# Exploring a minibinder for the UPF0102 protein CAY53_06025

The target was the UPF0102 protein CAY53_06025 from Desulfobulbus oralis.

Target sequence: MKKPDSRAAGRAGEAAAVRYLQAKGYKILARNFYRAFAEVDIIAQDRDTLVFVEVKARSSARYGSPAEAVTAAKRLRLSKIALEYMMQAGLEQCPARFDVIAVQLDHEGHAMHLEQIENAFETAI

Starting minibinder: SEEEEDREFLRRLLGVDPEFLERMLDFFARSPRAMRRYLRFLRFALEDRGPEVFERVERAFERLVREARRQ

This is the structural model for those sequences.
């Protein structure tokens, strides 16, 4: 009996999230942006707003909610790297937010369901 | 000095080096809105540390950014 490969599930979830955002008209600016000891999965632009996205992928909807909260420690790391991106890009006046995209994958790794939670930093689940 | 103590506190708390902190201060000096937004994020990111920690962060940034604007 084979367990799903968590790295493959993560890649599939990220790819599904990118396609979802593009279909909504977002411009993808970066994927897997990292500095020091932290990473942001997707950096995108929704009109005039910069959107930093954490993707949470699960291989079965039956075993849990994909909309689980981002921990306080993770929020701190993500806020620092998001700020670093904005400073390097000279985006002083750009509005910004942090979103979570929860992706439920089937046994073959295809996206069954996708939920975008806007401003996830400011509204803990 | 109070400013040196504020800088050391923020560097330790945020895990940033001195050069990065100075770039943050310059960035916030140019955009008070960006500073207010970042402080709002930090309130949630530091909620497990208690309200006194965030209050010190807020005071430190406000003081240091005021100093940066004078330059």

All structures and changes in binding described here were computed, and none was checked by experiment.

## Round 1: p.Gly15Ala, p.Ser31Gln, p.Phe41His and p.Ala45Gly

Together, p.Gly15Ala, p.Ser31Gln, p.Phe41His and p.Ala45Gly lowered predicted affinity, and the starting sequence remained the working design. In the binder's loops, Gly15 had grazed target Lys80 and Ser31 had hydrogen-bonded to the backbone of target Glu92. On its third helix, Phe41 had rested against target Glu122, and Ala45 against Arg75 and Leu76. The variant could not be placed reliably on the target, and no single replacement could be blamed.

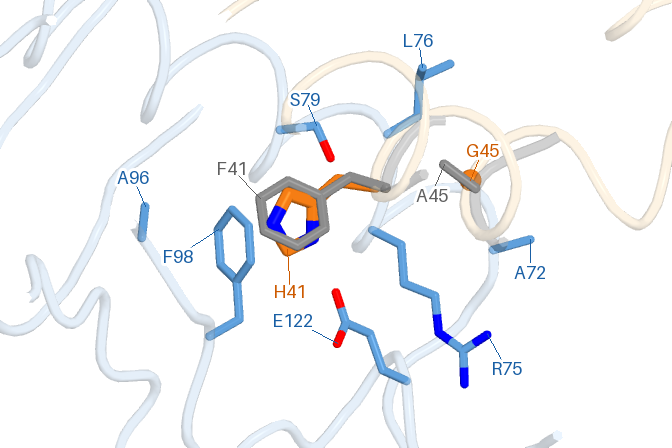
The p.Phe41His and p.Ala45Gly sites near target Arg75, Leu76 and Glu122, with old side chains in gray, new ones in orange and target residues in blue. Dashes in these pictures mark polar contacts in a single prediction; the discussion ignores those that don't recur across predictions.

## Round 2: p.Arg30Asn

With p.Arg30Asn, predicted affinity held steady, and the replacement was not kept. Arg30, on the binder's second helix, had formed a salt bridge with target Glu92. The shorter, neutral asparagine made no lasting contact, while binder Arg37 gained a hydrogen bond to the backbone of target Cys94. Either the salt bridge contributed little or the new bond made up for it.

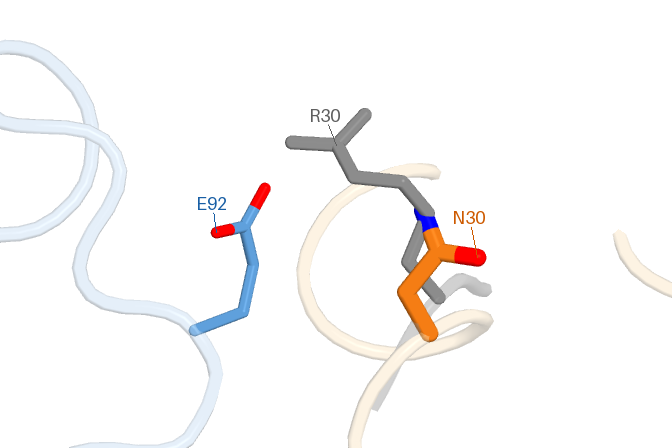
The p.Arg30Asn replacement beside target Glu92.

## Round 3: p.Phe27Ile

The modelled interface deteriorated with p.Phe27Ile, which was dropped. From the binder's second helix, Phe27 had covered target Leu83, Met86, Met87 and Glu92, and without it no dependable binding arrangement emerged. Isoleucine is also hydrophobic, but it is shorter and branches near the backbone, so it probably could not span this largely nonpolar patch.

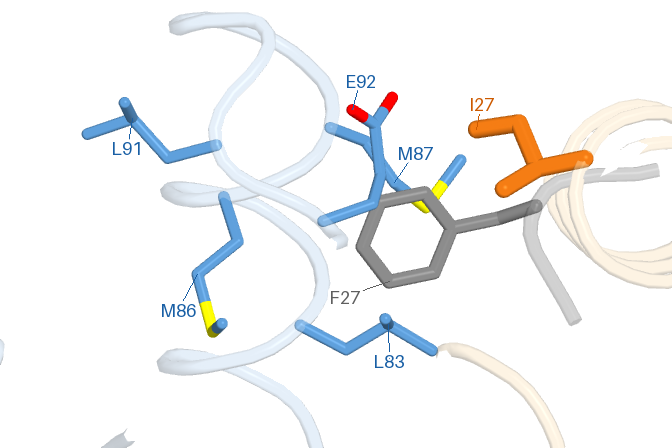
The p.Phe27Ile replacement with target Leu83, Met86, Met87, Leu91 and Glu92.

## Round 4: p.Ala34Glu

Predicted affinity fell sharply with p.Ala34Glu, and alanine stayed. Ala34, on the binder's third helix, had only brushed target Glu92. The variant's position on the target was uncertain, but a plausible explanation is that glutamate brought both bulk and negative charge next to an acidic residue.

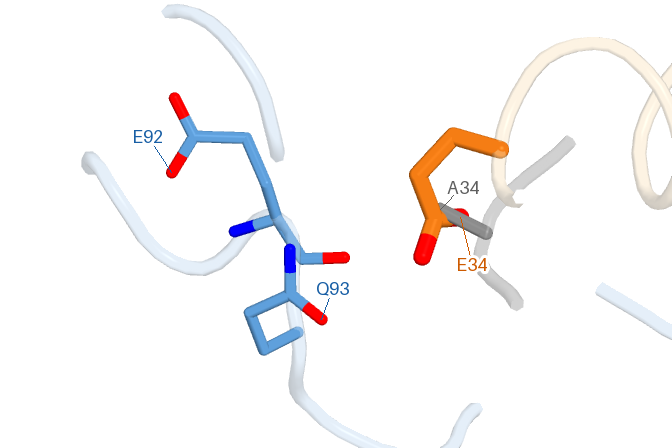
The p.Ala34Glu replacement near target Glu92 and Gln93.

## Round 5: p.Phe44His

The p.Phe44His replacement left the modelled interface about as good as before and was not adopted. Like phenylalanine, histidine lay against target Phe121 and Glu122, and this third-helix position kept its backbone hydrogen bond to target Arg75. The bond from binder Arg37 to target Cys94 appeared again. A smaller, more polar ring apparently served equally well.

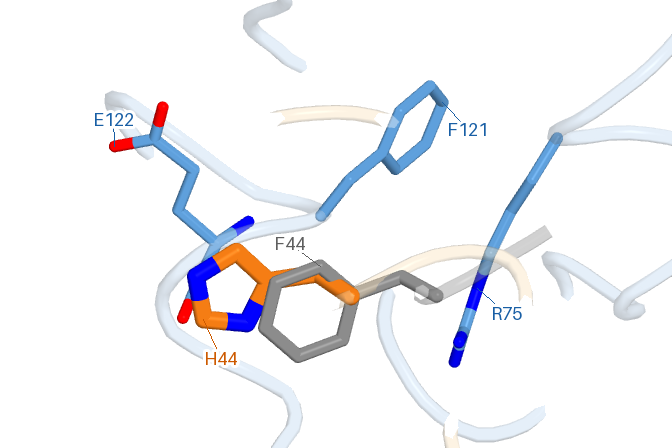
The p.Phe44His replacement with target Arg75, Phe121 and Glu122.

## Round 6: p.Leu14Lys, p.Phe20Tyr, p.Phe28Ala and p.Ala45Phe

Combining p.Leu14Lys, p.Phe20Tyr, p.Phe28Ala and p.Ala45Phe made the modelled interface deteriorate, so all were discarded. The backbone of Leu14, on the binder's first helix, had hydrogen-bonded to target Lys80. On the second helix, Phe20 had met target Glu84 and Met87, and Phe28 had met Leu83. No trustworthy complex was obtained. A positive charge near Lys80, lost cover over Leu83 or crowding at binder position 45 could each have contributed.

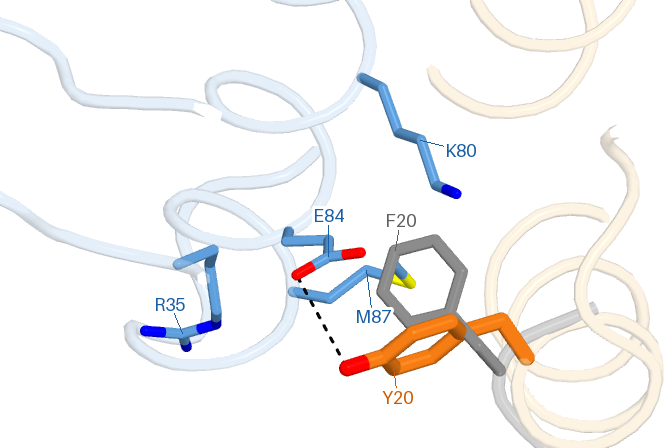
The p.Phe20Tyr replacement near target Lys80, Glu84 and Met87.

## Round 7: p.Phe41Trp

Predicted affinity rose sharply with p.Phe41Trp, and this variant became the working design. Phenylalanine had leaned on target Glu122, whereas tryptophan reached Ser79 and Ala82 on a target helix and Ala96 and Phe98 on a strand. The larger ring system seemed to fill a mostly nonpolar recess between them. Binder Arg37 also bonded to target Cys94, but that had happened in rounds 2 and 5 without a net benefit, making the new packing the likelier cause.

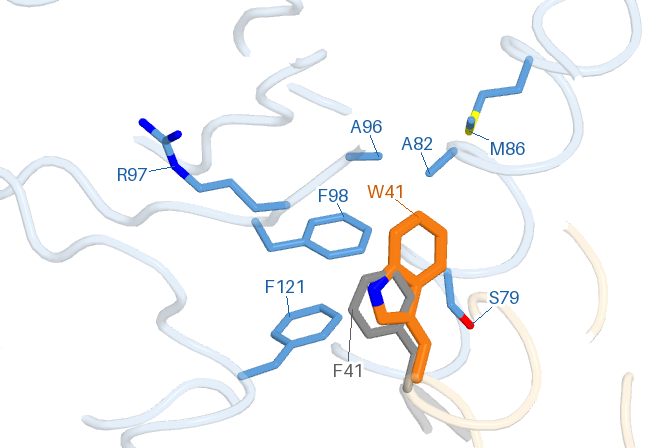
The p.Phe41Trp replacement among target Ser79, Ala82, Ala96 and Phe98.

## Round 8: p.Phe44Trp

After p.Phe44Trp, predicted affinity was essentially unchanged, and the working design stood. The backbone hydrogen bond to target Arg75 survived, while the side chain traded contact with target Glu122 for Arg75, Phe121 and Ala124. Extra aromatic surface here seemed to redistribute the packing without strengthening it.

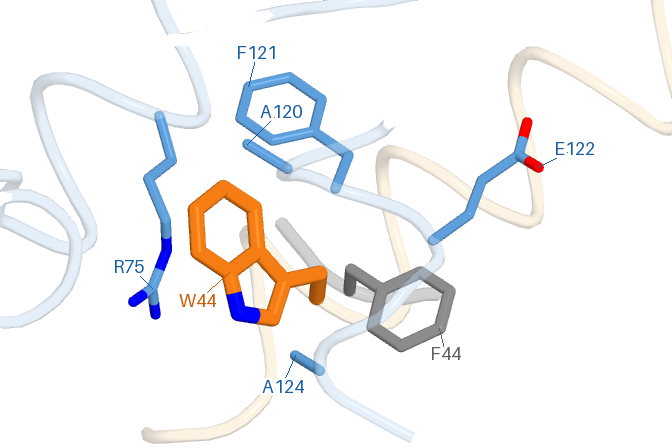
The p.Phe44Trp replacement with target Arg75, Phe121, Glu122 and Ala124.

## Round 9: p.Leu46Phe

The modelled interface neither improved nor deteriorated appreciably with p.Leu46Phe, so leucine was retained. Both side chains extended from the binder's third helix to target Leu76. The ring found no additional partner, suggesting that leucine already supplied the hydrophobic contact available there.

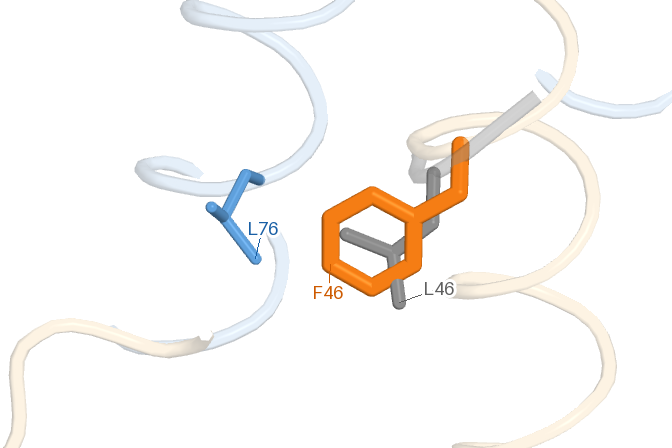
The p.Leu46Phe replacement beside target Leu76.

## Round 10: p.Ala45Tyr

Introducing p.Ala45Tyr lowered predicted affinity, and it was set aside. Tyrosine kept alanine's contacts with target Arg75 and Leu76 and added Ser79 and Phe121, while binder Val16 picked up target Phe37. However, binder Phe44 lost its backbone hydrogen bond to target Arg75. The bulky ring may have nudged the helix out of its close fit, at a cost the added contacts did not repay.

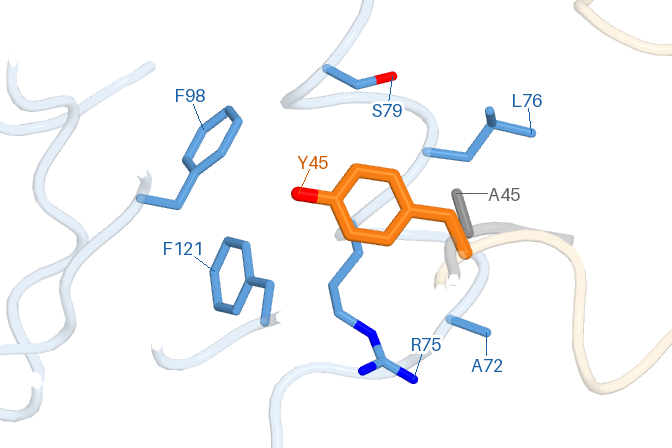
The p.Ala45Tyr replacement among target Arg75, Leu76, Ser79 and Phe121.

## Round 11: p.Gly15Ala, p.Arg23Ala, p.Trp41Asn and p.Glu47Met

The modelled interface deteriorated badly under p.Gly15Ala, p.Arg23Ala, p.Trp41Asn and p.Glu47Met, and none was kept. Binder Asn41 hydrogen-bonded to target Ser79 and touched Phe121, but gave up tryptophan's packing on Ala82, Ala96 and Phe98. Binder Met47 could not maintain glutamate's salt bridge to target Arg75, Ala23 largely withdrew from target Met87, and Ala15 remained marginal. The binder's hydrogen bonds to target Cys94 and Arg75 also vanished. Round 7 made the missing tryptophan a strong suspect, though its share could not be separated.

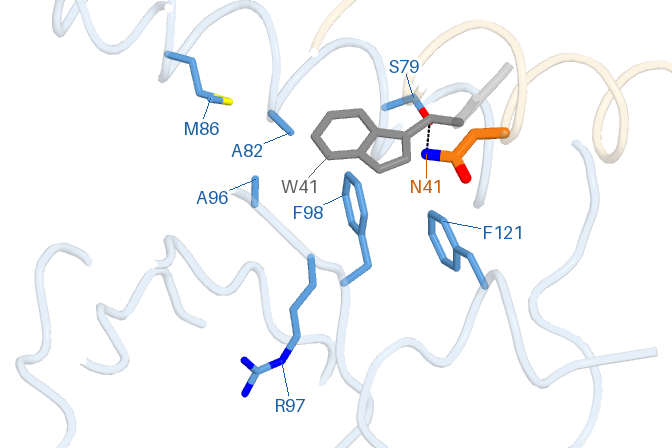
The p.Trp41Asn replacement with target Ser79, Ala82, Ala96, Phe98 and Phe121.

## Round 12: p.Leu42His

A large fall in predicted affinity followed p.Leu42His, which was rejected. Leu42, on the binder's third helix, had hardly reached target Leu76, whereas histidine pressed against both Leu76 and Ser79. Binder Ala45 shifted from target Arg75 toward Ala72, Phe44 lost its bond to Arg75, and Met24 lost contact with target Met87. A rigid, polar ring beside Leu76 may have disturbed the seating of the whole binder.

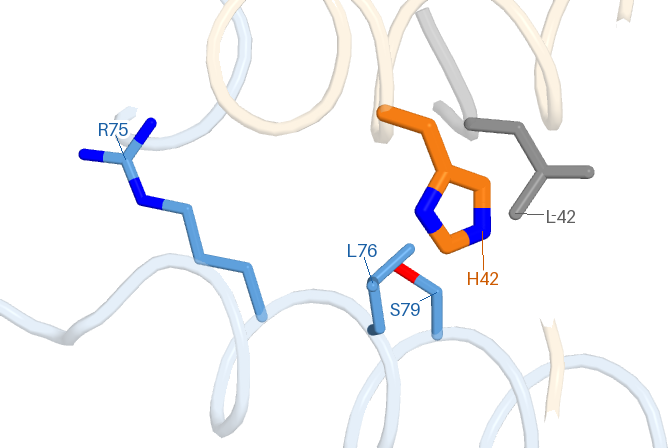
The p.Leu42His replacement near target Arg75, Leu76 and Ser79.

## Round 13: p.Leu42Tyr

With p.Leu42Tyr, the modelled interface deteriorated, and the working design kept leucine. Tyrosine made fuller contact with target Leu76 and no losses showed elsewhere, so the contacts did not explain the result. Taken with histidine, it suggested that rings bearing polar groups suit this position less well than leucine does.

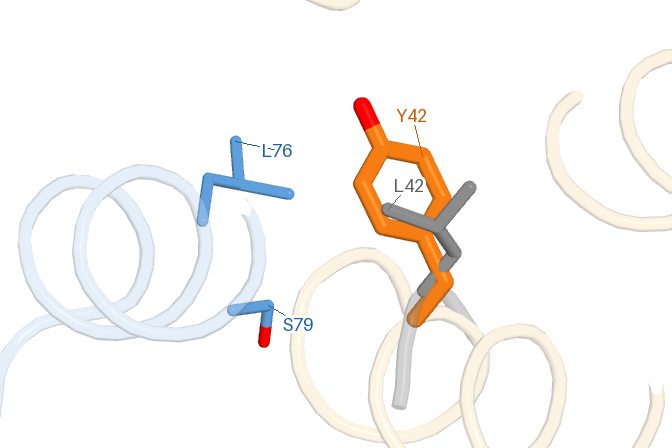
The p.Leu42Tyr replacement beside target Leu76 and Ser79.

## Round 14: p.Phe44Thr

The modelled interface improved with p.Phe44Thr, which entered the working design. Threonine preserved the backbone bond to target Arg75, packed against Phe121 and Glu122, and added a hydrogen bond to the backbone of Phe121. Binder Arg30 gained a backbone bond to target Gln93, and Trp41 reached target Arg97. Since exchanging one ring for another had made little difference here, a compact side chain with a well-placed hydroxyl probably offered a closer polar fit.

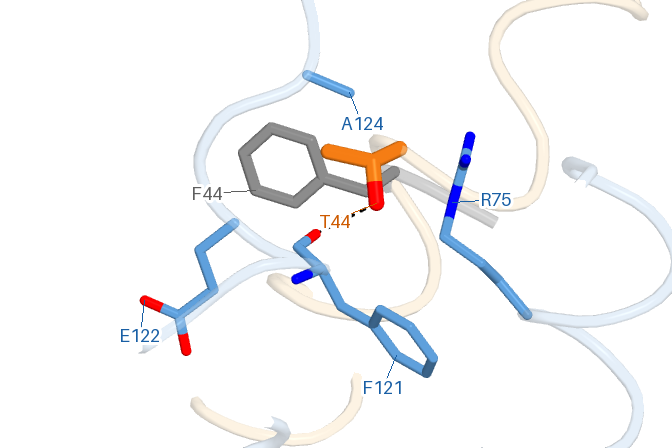
The p.Phe44Thr replacement with target Arg75, Phe121 and Glu122.

## Round 15: p.Arg40Glu

Predicted affinity fell with the charge reversal p.Arg40Glu, so it went no further. Arg40, on the binder's third helix, had formed a salt bridge with target Glu122. Glutamate made no stable contact and was probably repelled by its former partner. Nearby, binder Arg37 moved its hydrogen bond from the backbone of target Cys94 to that of Ala96.

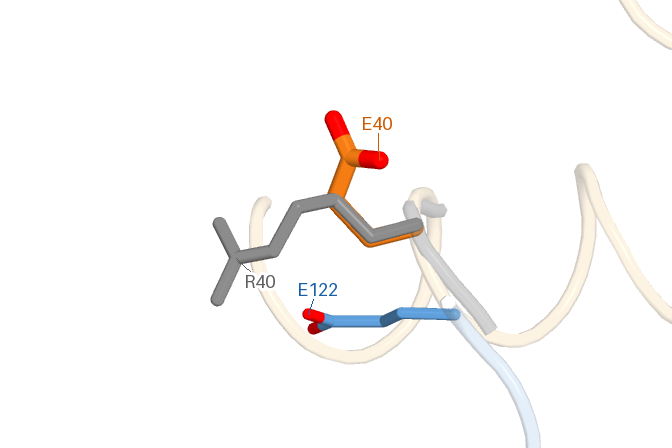
The p.Arg40Glu replacement opposite target Glu122.

## Round 16: p.Ser31Val, p.Arg33Phe, p.Arg37Gly and p.Glu47Arg

The combination of p.Ser31Val, p.Arg33Phe, p.Arg37Gly and p.Glu47Arg brought a steep fall in predicted affinity and was abandoned. Binder Ser31 and Arg37 had hydrogen-bonded to the target backbone at Glu92 and Cys94, with Arg33 skimming the same loop. Valine and glycine lack side chains able to make such bonds, and arginine at binder position 47 replaced a salt bridge to target Arg75 with a like charge. The variant had no convincing placement, leaving the individual effects unresolved.

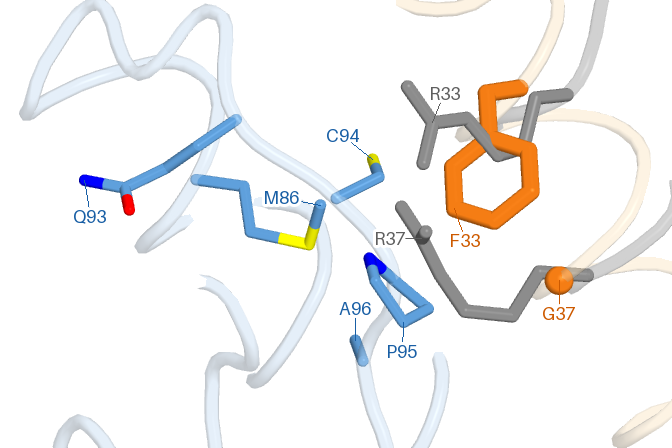
The p.Arg33Phe and p.Arg37Gly replacements near target Met86, Gln93, Cys94, Pro95 and Ala96.

## Round 17: p.Phe27Gly

The p.Phe27Gly replacement caused the modelled interface to deteriorate and was not carried forward. Glycine lost the ring's contacts with target Leu83, Met86, Met87, Leu91 and Glu92. Binder Ser31 also let go of Glu92, and Arg30 of Gln93, although Arg37 found the Glu92 backbone. As in round 3, a broad ring seemed necessary to cover the patch, and it may also have steadied the neighboring polar contacts.

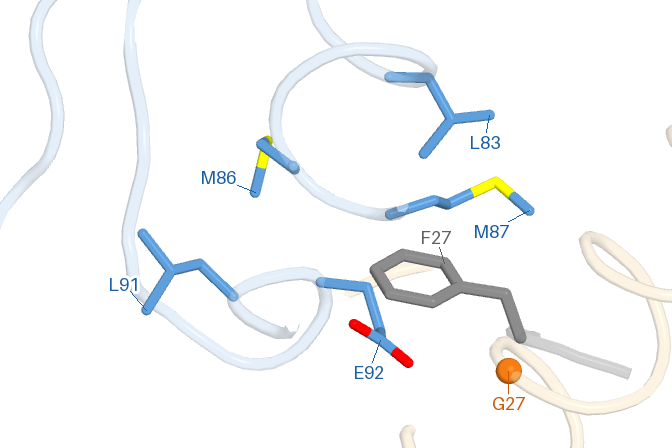
The p.Phe27Gly replacement facing target Leu83, Met86, Met87, Leu91 and Glu92.

## Round 18: p.Leu13Val, p.Tyr38Phe, p.Asp48Pro and p.Arg66Glu

Predicted affinity rose with p.Leu13Val, p.Tyr38Phe, p.Asp48Pro and p.Arg66Glu, and all joined the working design. On the binder's third helix, Phe38 kept tyrosine's packing on target Ser79 and Leu83, while Pro48 settled against target Ala72, which aspartate had barely reached. Binder Val13 stayed marginal near target Leu76, and position 66, on the fourth helix, still made no steady contact.

Binder Thr44 now bonded to target Arg75 through its side chain instead of its backbone, and Gly15 and Val16 lost contacts with target Lys80. Removing polar groups beside Leu83 and Ala72 may have helped, but no replacement was tested alone.

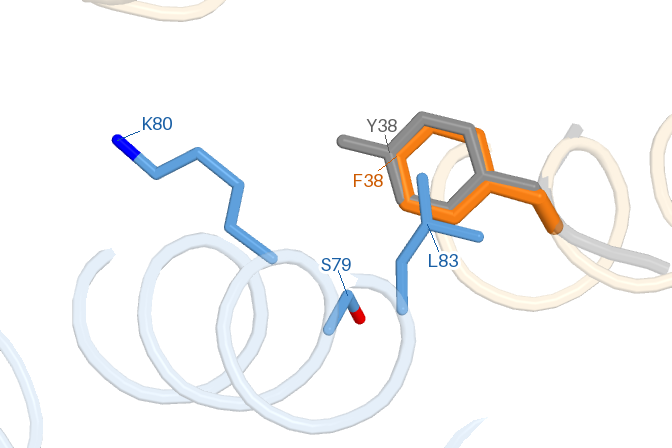
The p.Tyr38Phe replacement with target Ser79, Lys80 and Leu83.

## Round 19: p.Arg12Glu

Predicted affinity stayed level with p.Arg12Glu, and the working design kept arginine. Neither side chain at this position on the binder's first helix engaged the target consistently, which probably explains why reversing the charge mattered so little.

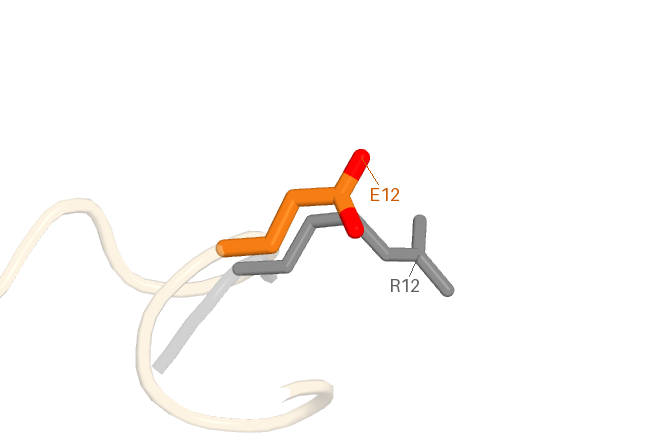
The p.Arg12Glu replacement, with no target residue close enough to be drawn.

## The final design

The best design came from round 18 and carried p.Leu13Val, p.Tyr38Phe, p.Phe41Trp, p.Phe44Thr, p.Asp48Pro and p.Arg66Glu. Its predicted affinity was far above that of the start, and its interface was modelled with confidence.

Final sequence: SEEEEDREFLRRVLGVDPEFLERMLDFFARSPRAMRRFLRWLRTALEPRGPEVFERVERAFERLVEEARRQ

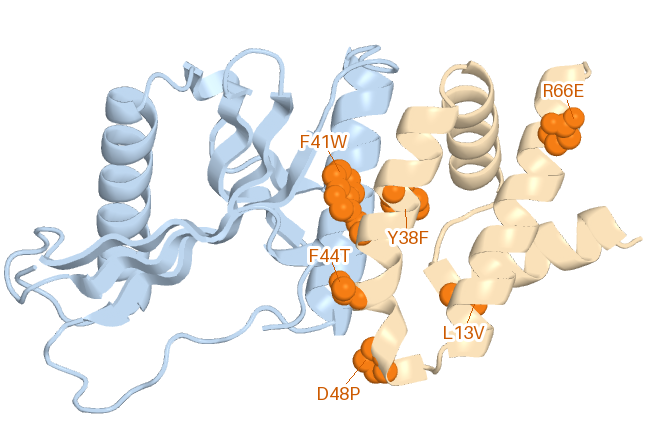
The whole final complex, with the target in pale blue, the binder in pale orange and side chains that differ from the start as orange spheres.

## What this target wants from a binder

The predictions favored aromatic side chains at two sites. Binder Trp41, the source of the largest gain, occupied the recess lined by target Phe52, Ser79, Ala82, Ala96 and Phe98. Binder Phe27 covered the patch around target Leu83, Met86 and Met87, supported by Phe20, Met24, Phe28 and Phe38. Neither isoleucine nor glycine could stand in for it.

Around these anchors, the models preferred specific polar partners: a positive residue at binder position 40 for target Glu122, and a small hydroxyl-bearing one at 44 for Arg75 and the Phe121 backbone. Binder Ser31 and Arg37 supplied hydrogen bonds to the target's Glu92–Cys94 loop, although they were replaced only in combinations. The salt bridge from binder Arg30 appeared dispensable.

The predictions argued against acidic residues at binder positions 34 and 40, histidine or tyrosine at 42, and a bulky ring at 45. Alanine at 34 and 45 and leucine at 42 were preferred. Added size was favored where there was a recess to fill, while along target Arg75 and Leu76 it gained nothing or lowered predicted affinity.